# Tuning a minibinder against a carboxymuconolactone decarboxylase-like domain

The surface covered by the binder was a largely helical face of a carboxymuconolactone decarboxylase-like domain-containing protein, where small nonpolar side chains lay among charged ones. The binder was a 94-residue minibinder. All structures and binding outcomes here were predicted from modeled complexes, and none was measured.

Target sequence: MHSERFITGQKMLQQVDGKGGDAVIESLQDIAPDFARYLIEFPFGDIYSRPGLDLRSREIATVAALTALGNATPQLKVHIAAARHVGLTQEEIIEVIMQMAVYAGFPAALNGLFAAKEVFATR

Starting binder sequence: SDEELREALRNPRSLPRVAYQKLYGANTPREARRAKRLVRRILAELGVSEEELRRVAEEYAEEAGEEYVDDEESLSIDFAYAAIKLIARKLRSR

Predicted complex (target, then binder):
Amino acid sequence: MHSERFITGQKMLQQVDGKGGDAVIESLQDIAPDFARYLIEFPFGDIYSRPGLDLRSREIATVAALTALGNATPQLKVHIAAARHVGLTQEEIIEVIMQMAVYAGFPAALNGLFAAKEVFATR
Amino acid sequence: SDEELREALRNPRSLPRVAYQKLYGANTPREARRAKRLVRRILAELGVSEEELRRVAEEYAEEAGEEYVDDEESLSIDFAYAAIKLIARKLRSR
């Protein structure tokens, strides 16, 4: 039933987000269960599982991208928590987000900093 | 609010998504407090006790090497993970 990509993706999702990493997956079951499977297979099974970049560096890039995008704050919060799980400090996460003011402007960076503050309140 | 709770319970299959959207979409302390109240009420309707919610959230915090702290005015990642998982479990057991 489950592909190698799916099995690899589940393991990678757990490494990145821990036991709670399937909350987004559960949130999709009523409207898009196939998309939930794709979220496991492609981001985690195919991309994150590539050996060329470690998980710490991948979460730096992900937090940067979501901050700069500016319209995905729920996903940014998820990945700020994931960044802590894979070993980034709060200070390092703040540095990544501040850097996005250079490329995406101060409003996007400010929104990212407020998202991080909220996540850090319980981590 | 009572209206939000009634609306959410009209489609129980959506409850994990509703919880996710409310908790992760809250951008102010007031919104976080409101979201957590709504999610706790949903869990109560599904028969999940406050003790069970706390226990599961503590388990997730412990996995991360952290102590669980439930701050009513901010997103608690472990609260969100526990709430969404417990909702999903209750729906599958029906």
């Amino acid at each position: 039933m489950h592909s190698e990509r799916f099995i690899t993706g589940q393991k990678m999702l757990q490494q990145v987000d821990g036991k709670g990493g399937d909350a987004v997956i559960e949130s999709l079951q009523d409207i898009a269960p196939d998309f939930a499977r794709y979220l496991i297979e492609f981001p985690f099974g195919d991309i994150y599982s590539r050996p060329g970049l470690d998980l710490r560096s991948r979460e730096i890039a992900t937090v940067a991208a979501l901050t700069a995008l500016g319209n995905a704050t729920p996903q940014l919060k998820v990945h700020i928590a994931a960044a802590r799980h894979v070993g980034l400090t709060q200070e390092e996460i703040i540095e990544v987000i501040m850097q996005m003011a250079v490329y995406a402007g101060f409003p996007a960076a400010l929104n990212g900093l407020f998202a991080a503050k909220e996540v850090f309140a319980t981590r | 609010s009572d209206e939000e709770l009634r609306e959410a319970l009209r489609n129980p299959r959506s409850l994990p998504r509703v919880a996710y959207q409310k908790l992760y979409g809250a951008n102010t302390p007031r919104e976080a407090r409101r979201a957590k109240r709504l999610v706790r009420r949903i869990l109560a309707e599904l028969g999940v006790s406050e003790e069970e919610l706390r226990r599961v959230a503590e388990e997730y915090a412990e996995e991360a090497g952290e102590e669980y702290v439930d701050d009513e005015e901010s997103l608690s990642i472990d609260f969100a993970y526990a709430a969404i998982k417990l909702i999903a479990r209750k729906l599958r057991s029906r």

In the starting model, the binder's second and fifth helices lay against the target stretch from G20 to I31, with the second also reaching target P74 and V78. The fourth helix met target K19, while the following loop and the start of the fifth helix approached target R84 and the C-terminal tail. Each mutant was built on the working design, the best sequence so far, and compared with it.

## P16Q/E63Y/I77E

P16Q/E63Y/I77E was predicted to engage the target far less strongly than the working design did. Binder P16 had rested against target E26, E63 had hydrogen-bonded to the backbone of target K19, and I77 had touched target A81 and R123. The mutant could not be placed reliably. Putting a carboxylate against a small nonpolar residue such as A81 may have been costly, but the three substitutions were not separated.

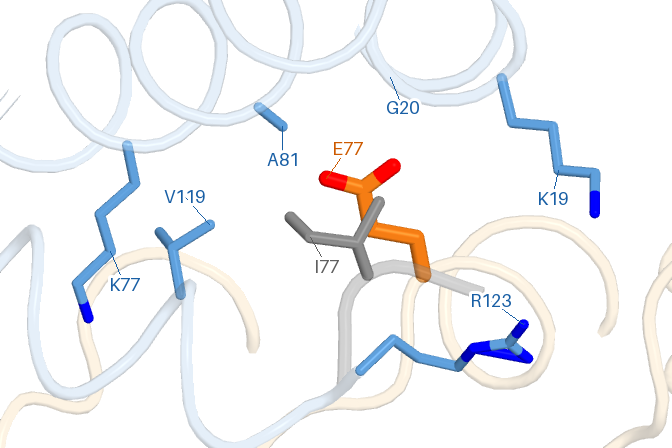
Close-up of I77E near target K77, A81, V119 and R123, with the old side chain gray, the new one orange and target residues blue. Only one of the repeated predictions is pictured each time, with dashes for its possible hydrogen bonds; some don't hold up in repeat predictions, and the text doesn't count them.

## Y20R/A64N/R92Q

The computed verdict on Y20R/A64N/R92Q was strongly detrimental, and no dependable binding mode emerged. Binder Y20 had covered target V24, S27 and V78 and hydrogen-bonded to Q75, a mostly nonpolar setting that would seem a poor fit for arginine. Glutamine at binder position 92 could not maintain the salt bridge to target E26. Binder A64 had only grazed target R123.

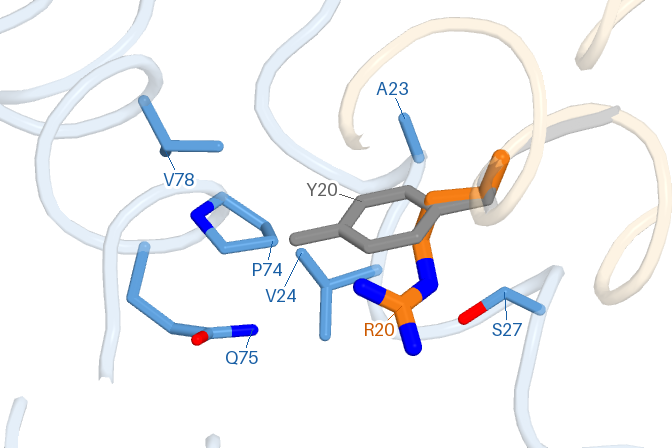
Y20R laid onto the earlier design's pose, beside target V24, S27, Q75 and V78.

## R17W

For R17W, the predicted binding outlook was sharply negative. Binder R17 had lain along target S27 and I31 and formed a salt bridge with D30. With tryptophan there, the complex became uncertain. This lone substitution suggested that the site needed arginine's charge, its slender and flexible shape, or both.

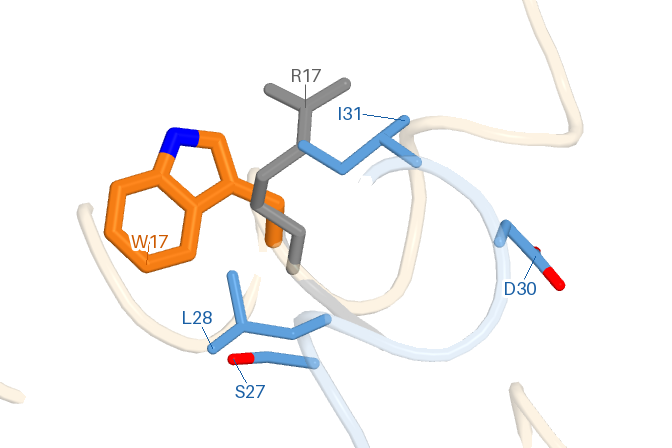
R17W with target S27, L28, D30 and I31.

## R92K

Relative to the working design, R92K seemed to leave modeled complex formation about unchanged. Lysine kept the salt bridge to target E26, so either basic side chain apparently served. Binder E63 also picked up a contact with target H85, without evident benefit. The working design was retained.

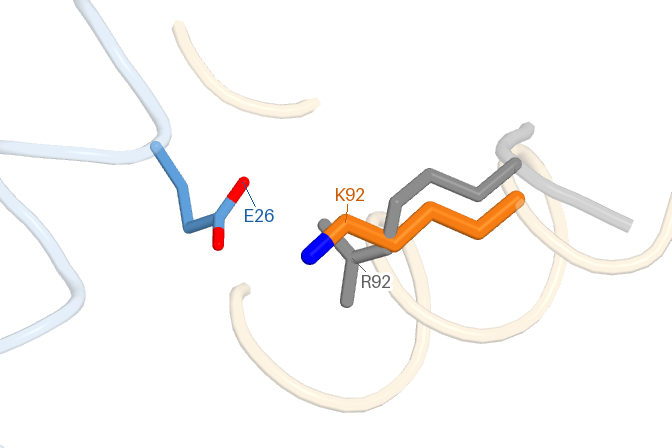
R92K beside target E26.

## E66N/I77L/D78S/I84K

For E66N/I77L/D78S/I84K, predicted affinity declined steeply, and the binder's position was unresolved. The substitutions removed the charges behind two salt bridges, from binder E66 to target R84 and from binder D78 to target R123. They also reshaped the side chain facing target A81 and put a lysine where isoleucine had touched target A23. Any of these could have contributed.

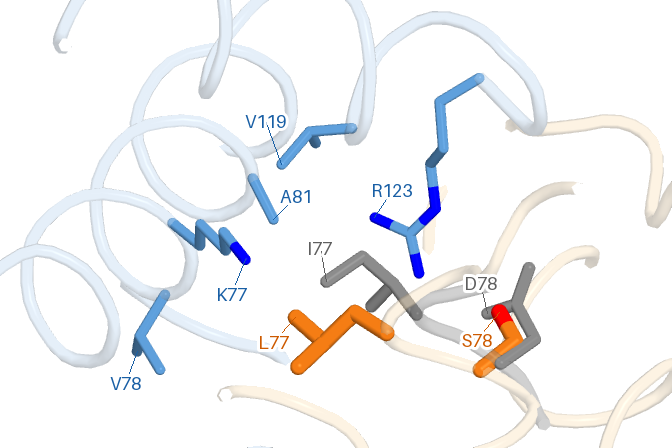
I77L and D78S laid onto the earlier design's pose, near target V78, A81, V119 and R123.

## R13K

The expected consequence of R13K was preserved binding. Binder R13 had only brushed target D30, and lysine did the same. A charge-conserving swap at the rim apparently mattered little, and it was not carried forward.

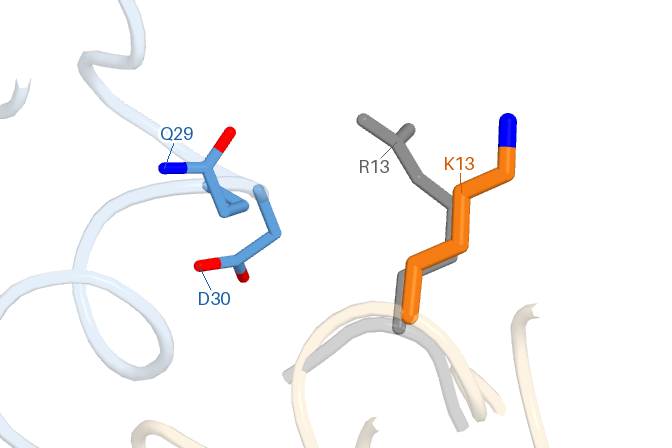
R13K near target Q29 and D30.

## E63L/L75H/Y81H/I84L

E63L/L75H/Y81H/I84L was computed to engage the target much less strongly than the working design did, with no trustworthy arrangement of the two chains. Binder L75 had leaned on target K77 and E118, Y81 on target G20 and A23, and I84 on target A23. The histidines made two of these contact positions more polar, while leucine at 63 could not offer a side-chain hydrogen bond to target K19. The loss could not be assigned to one substitution.

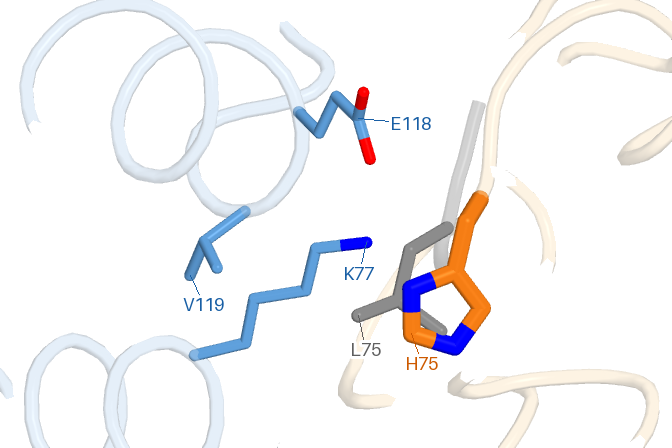
L75H with target K77, E118 and V119.

## Y81L

Y81L was predicted to be essentially inconsequential. Leucine kept the contact with target G20 but no longer reached A23. An aromatic ring therefore seemed dispensable at this position, at least when another nonpolar side chain replaced it. The working design kept its tyrosine.

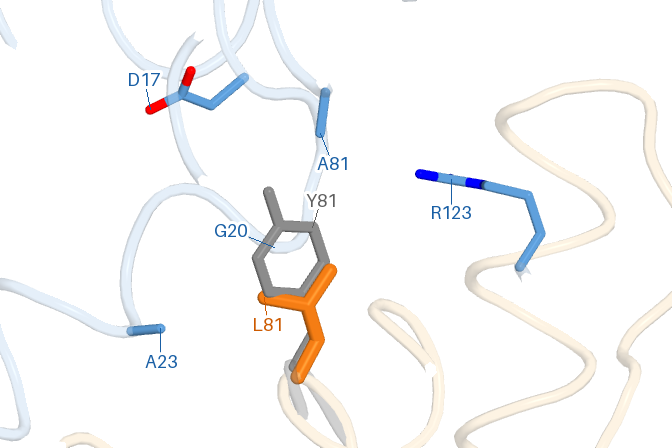
Y81L near target D17, G20, A23 and R123.

## E63G/D78W/K85N/R92K

The modeled binding outlook for E63G/D78W/K85N/R92K was positive, and this mutant became the working design. The binder shifted on the target. G63 gave up the glutamate's contacts with target G18 and K19 and made a backbone hydrogen bond to target H85. Nearby, binder G65 and E66 gained hydrogen bonds to target R84 and Q90, respectively.

Binder W78 exchanged the salt bridge to target R123 for contact with A81 and a hydrogen bond to the V119 backbone. Binder N85 traded the salt bridge to target D22 for a hydrogen bond to the A23 backbone, and K92 still paired with target E26. The shift cost contacts with target K77 and V78.

Removing the side chain at 63 may have let the end of the fourth helix settle against the target. Because R92K alone had been neutral, the gain probably arose among the other three substitutions.

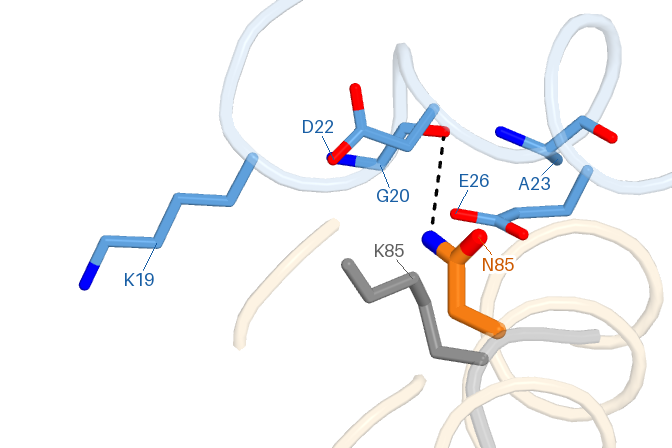
K85N with target G20, D22, A23 and E26.

## R17E/A64F/E66D/E67G

Relative to the new working design, R17E/A64F/E66D/E67G seemed to strongly disfavor complex formation, and the prediction gave no reliable pose. Glutamate at binder position 17 would face target D30 with a like charge. Binder A64 had sat against target H85, where phenylalanine might not fit, and aspartate would shorten the reach of binder E66 toward target R84 and Q90. Binder E67 had hardly met the target. Several plausible penalties thus coincided.

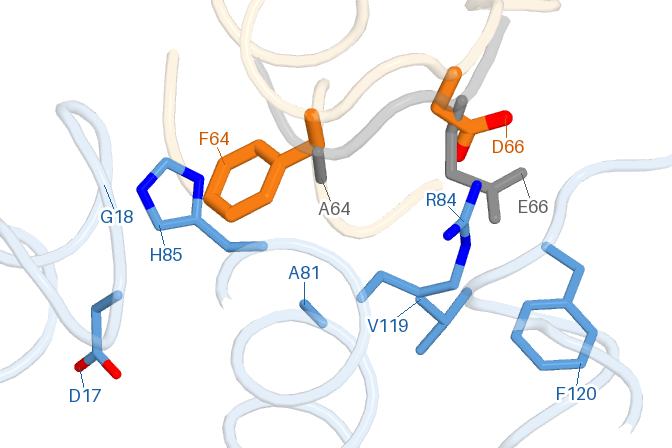
A64F and E66D laid onto the earlier design's pose, near target R84, H85 and F120.

## L75F

For L75F, predicted affinity improved. Since the shift, binder L75 had only skimmed target E118. Phenylalanine lay against both target K77 and E118, and binder Y81 regained contact with target A23. Lysine and glutamate have nonpolar stems beneath their charged tips, and the larger ring probably spanned these better than leucine could. L75F joined the working design.

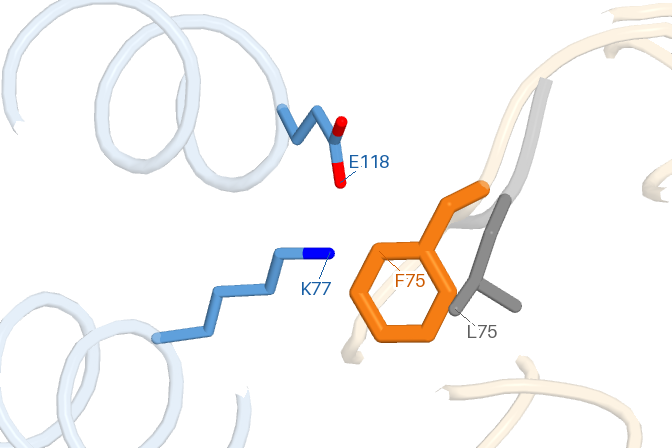
L75F beside target K77 and E118.

## V69T/N85R/A88G

The computed consequence of V69T/N85R/A88G was greatly weakened binding. Binder T69 loosened the contact that valine had made with target A121, and G88 nearly lost the one alanine had made with target E26. Binder R85 formed a salt bridge to target D22 but gave up the hydrogen bond and close fit to A23. The new ion pair evidently did not offset the combined losses, and glycine may also have destabilized the helix.

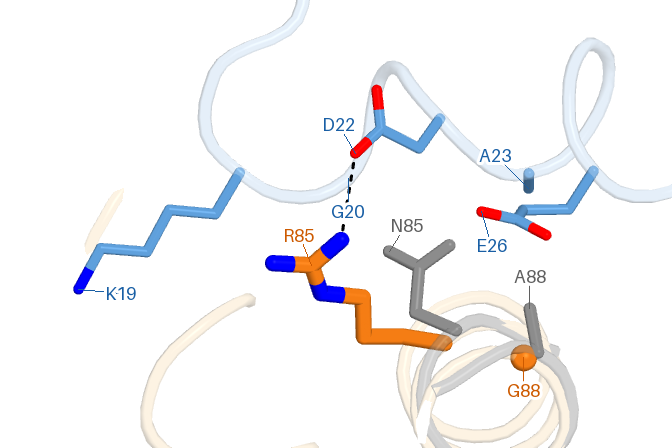
N85R and A88G near target D22, A23 and E26.

## E66I/W78D/Y81K/K92R

E66I/W78D/Y81K/K92R was predicted to engage the target less strongly than the working design did. Binder I66 touched target R123 but lost the glutamate's bonds to R84 and Q90. Binder D78 restored its salt bridge to target R123, and R92 kept the one to target E26. Binder K81 hydrogen-bonded to the backbone of target D17 and K19, but brought its charge close to target R123.

The binder shifted again, recovering contacts with target K77 and V78 while its residues 63 to 65 let go of target R84 and H85. This suggested that the grip on R84 and H85 was worth more than the contacts regained.

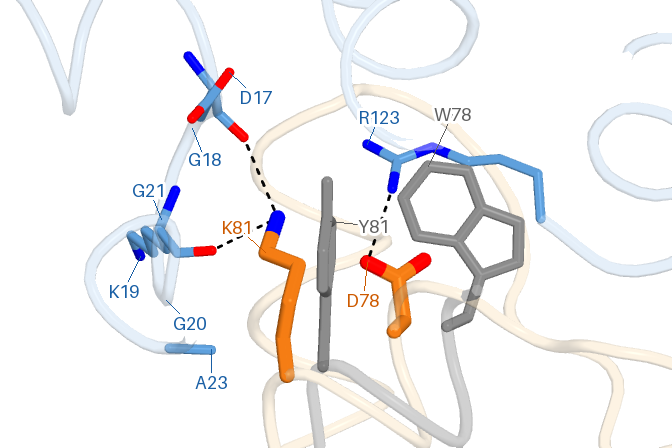
Y81K and W78D with target D17, K19, G20, A23 and R123.

## I84Y

The predicted verdict on I84Y was severely detrimental. Binder I84 had sat directly against target A23, and with tyrosine there no credible complex was obtained. The helices probably approached too closely at this point to admit a large ring.

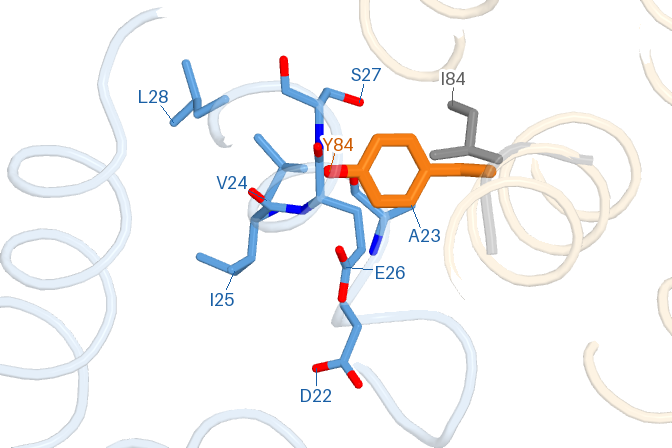
I84Y laid onto the earlier design's pose, beside target A23, V24, E26 and S27.

## Y20E

For Y20E, the computed binding outlook was strongly negative, and the binder could not be positioned with confidence. Binder Y20 had covered target V24 and S27 and hydrogen-bonded to Q75. Glutamate can accept hydrogen bonds, but it lacks the broad ring and would probably bury a charge here. The earlier mutant containing Y20R was consistent with that reading.

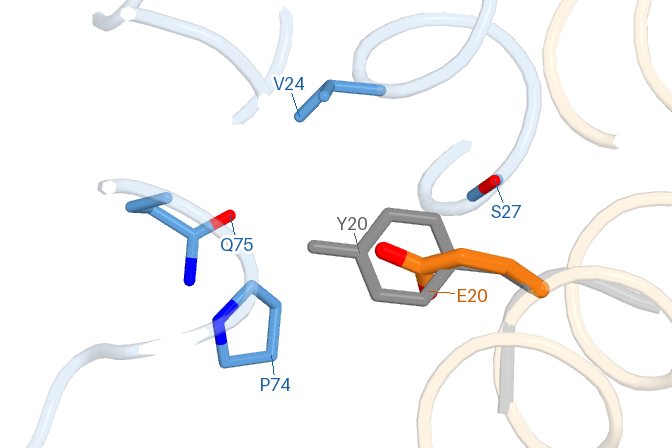
Y20E with target V24, S27, P74 and Q75.

## A8L/Y24F/I84T

Relative to the working design, A8L/Y24F/I84T seemed to favor complex formation in the model, and all three substitutions were kept. Binder Y24 had touched target P74, whereas F24 reached both P74 and V78. Losing the hydroxyl may have suited this nonpolar patch. Binder T84 kept the contact with target A23 using a smaller side chain, and position 8 made no lasting target contact before or after.

Binder Y20 gained contact with target A23 and lost its hydrogen bond to Q75, which implied that its ring mattered more than that bond. Binder I77 lost contact with target V119. No substitution could be credited individually.

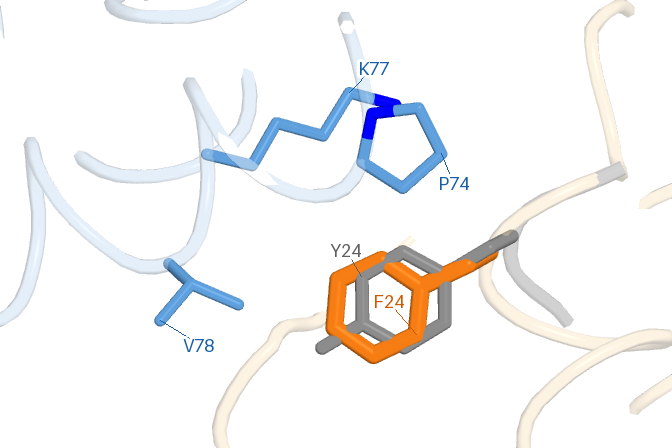
Y24F near target P74, K77 and V78.

## F24W/N85S/K92L

For F24W/N85S/K92L, predicted affinity fell sharply, leaving the binding mode undefined. Tryptophan may have been too large for the place binder F24 occupied against target P74 and V78. Serine might not reach the target A23 backbone as binder N85 had, and leucine could not replace binder K92 in the salt bridge to target E26. These effects were not separated.

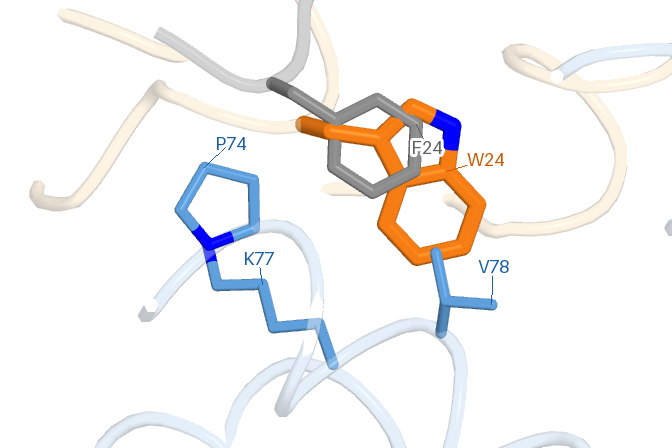
F24W near target P74, K77 and V78.

## The final design

The best design carried A8L/Y24F/E63G/L75F/D78W/I84T/K85N/R92K. It was predicted to bind far better than the starting binder, and its interface was modeled with confidence.

Final binder sequence: SDEELRELLRNPRSLPRVAYQKLFGANTPREARRAKRLVRRILAELGVSEEELRRVAEEYAEGAGEEYVDDEESFSIWFAYAATNLIARKLKSR

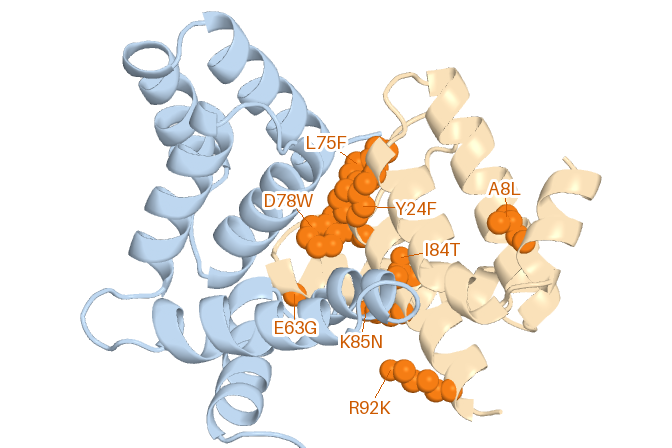
The whole final complex, with the target pale blue, the binder pale orange and side chains that differ from the start as orange spheres.

## What the predictions favor on this target

The clearest evidence came from single substitutions. The predictions favored arginine at binder position 17, beside target D30, and tyrosine at 20, over target V24 and S27. They also favored phenylalanine at 75, across target K77 and E118, and a compact side chain such as threonine or isoleucine at 84, against target A23. Lysine or arginine served at 92, opposite target E26, and tyrosine or leucine at 81, over target G20.

Combined substitutions gave more tentative support to binder F24 against target P74 and V78, binder I77 and W78 against target A81, and binder N85 at the target A23 backbone. They also favored a small G63 and A64 beside target H85, with binder E66 reaching target R84 and Q90.

The models argued against tryptophan at binder position 17, a charge at 20 and a bulky ring at 84. Salt bridges to target D22 and R123 appeared expendable, and mutants that restored them while giving up close contacts and hydrogen bonds were predicted to bind less well.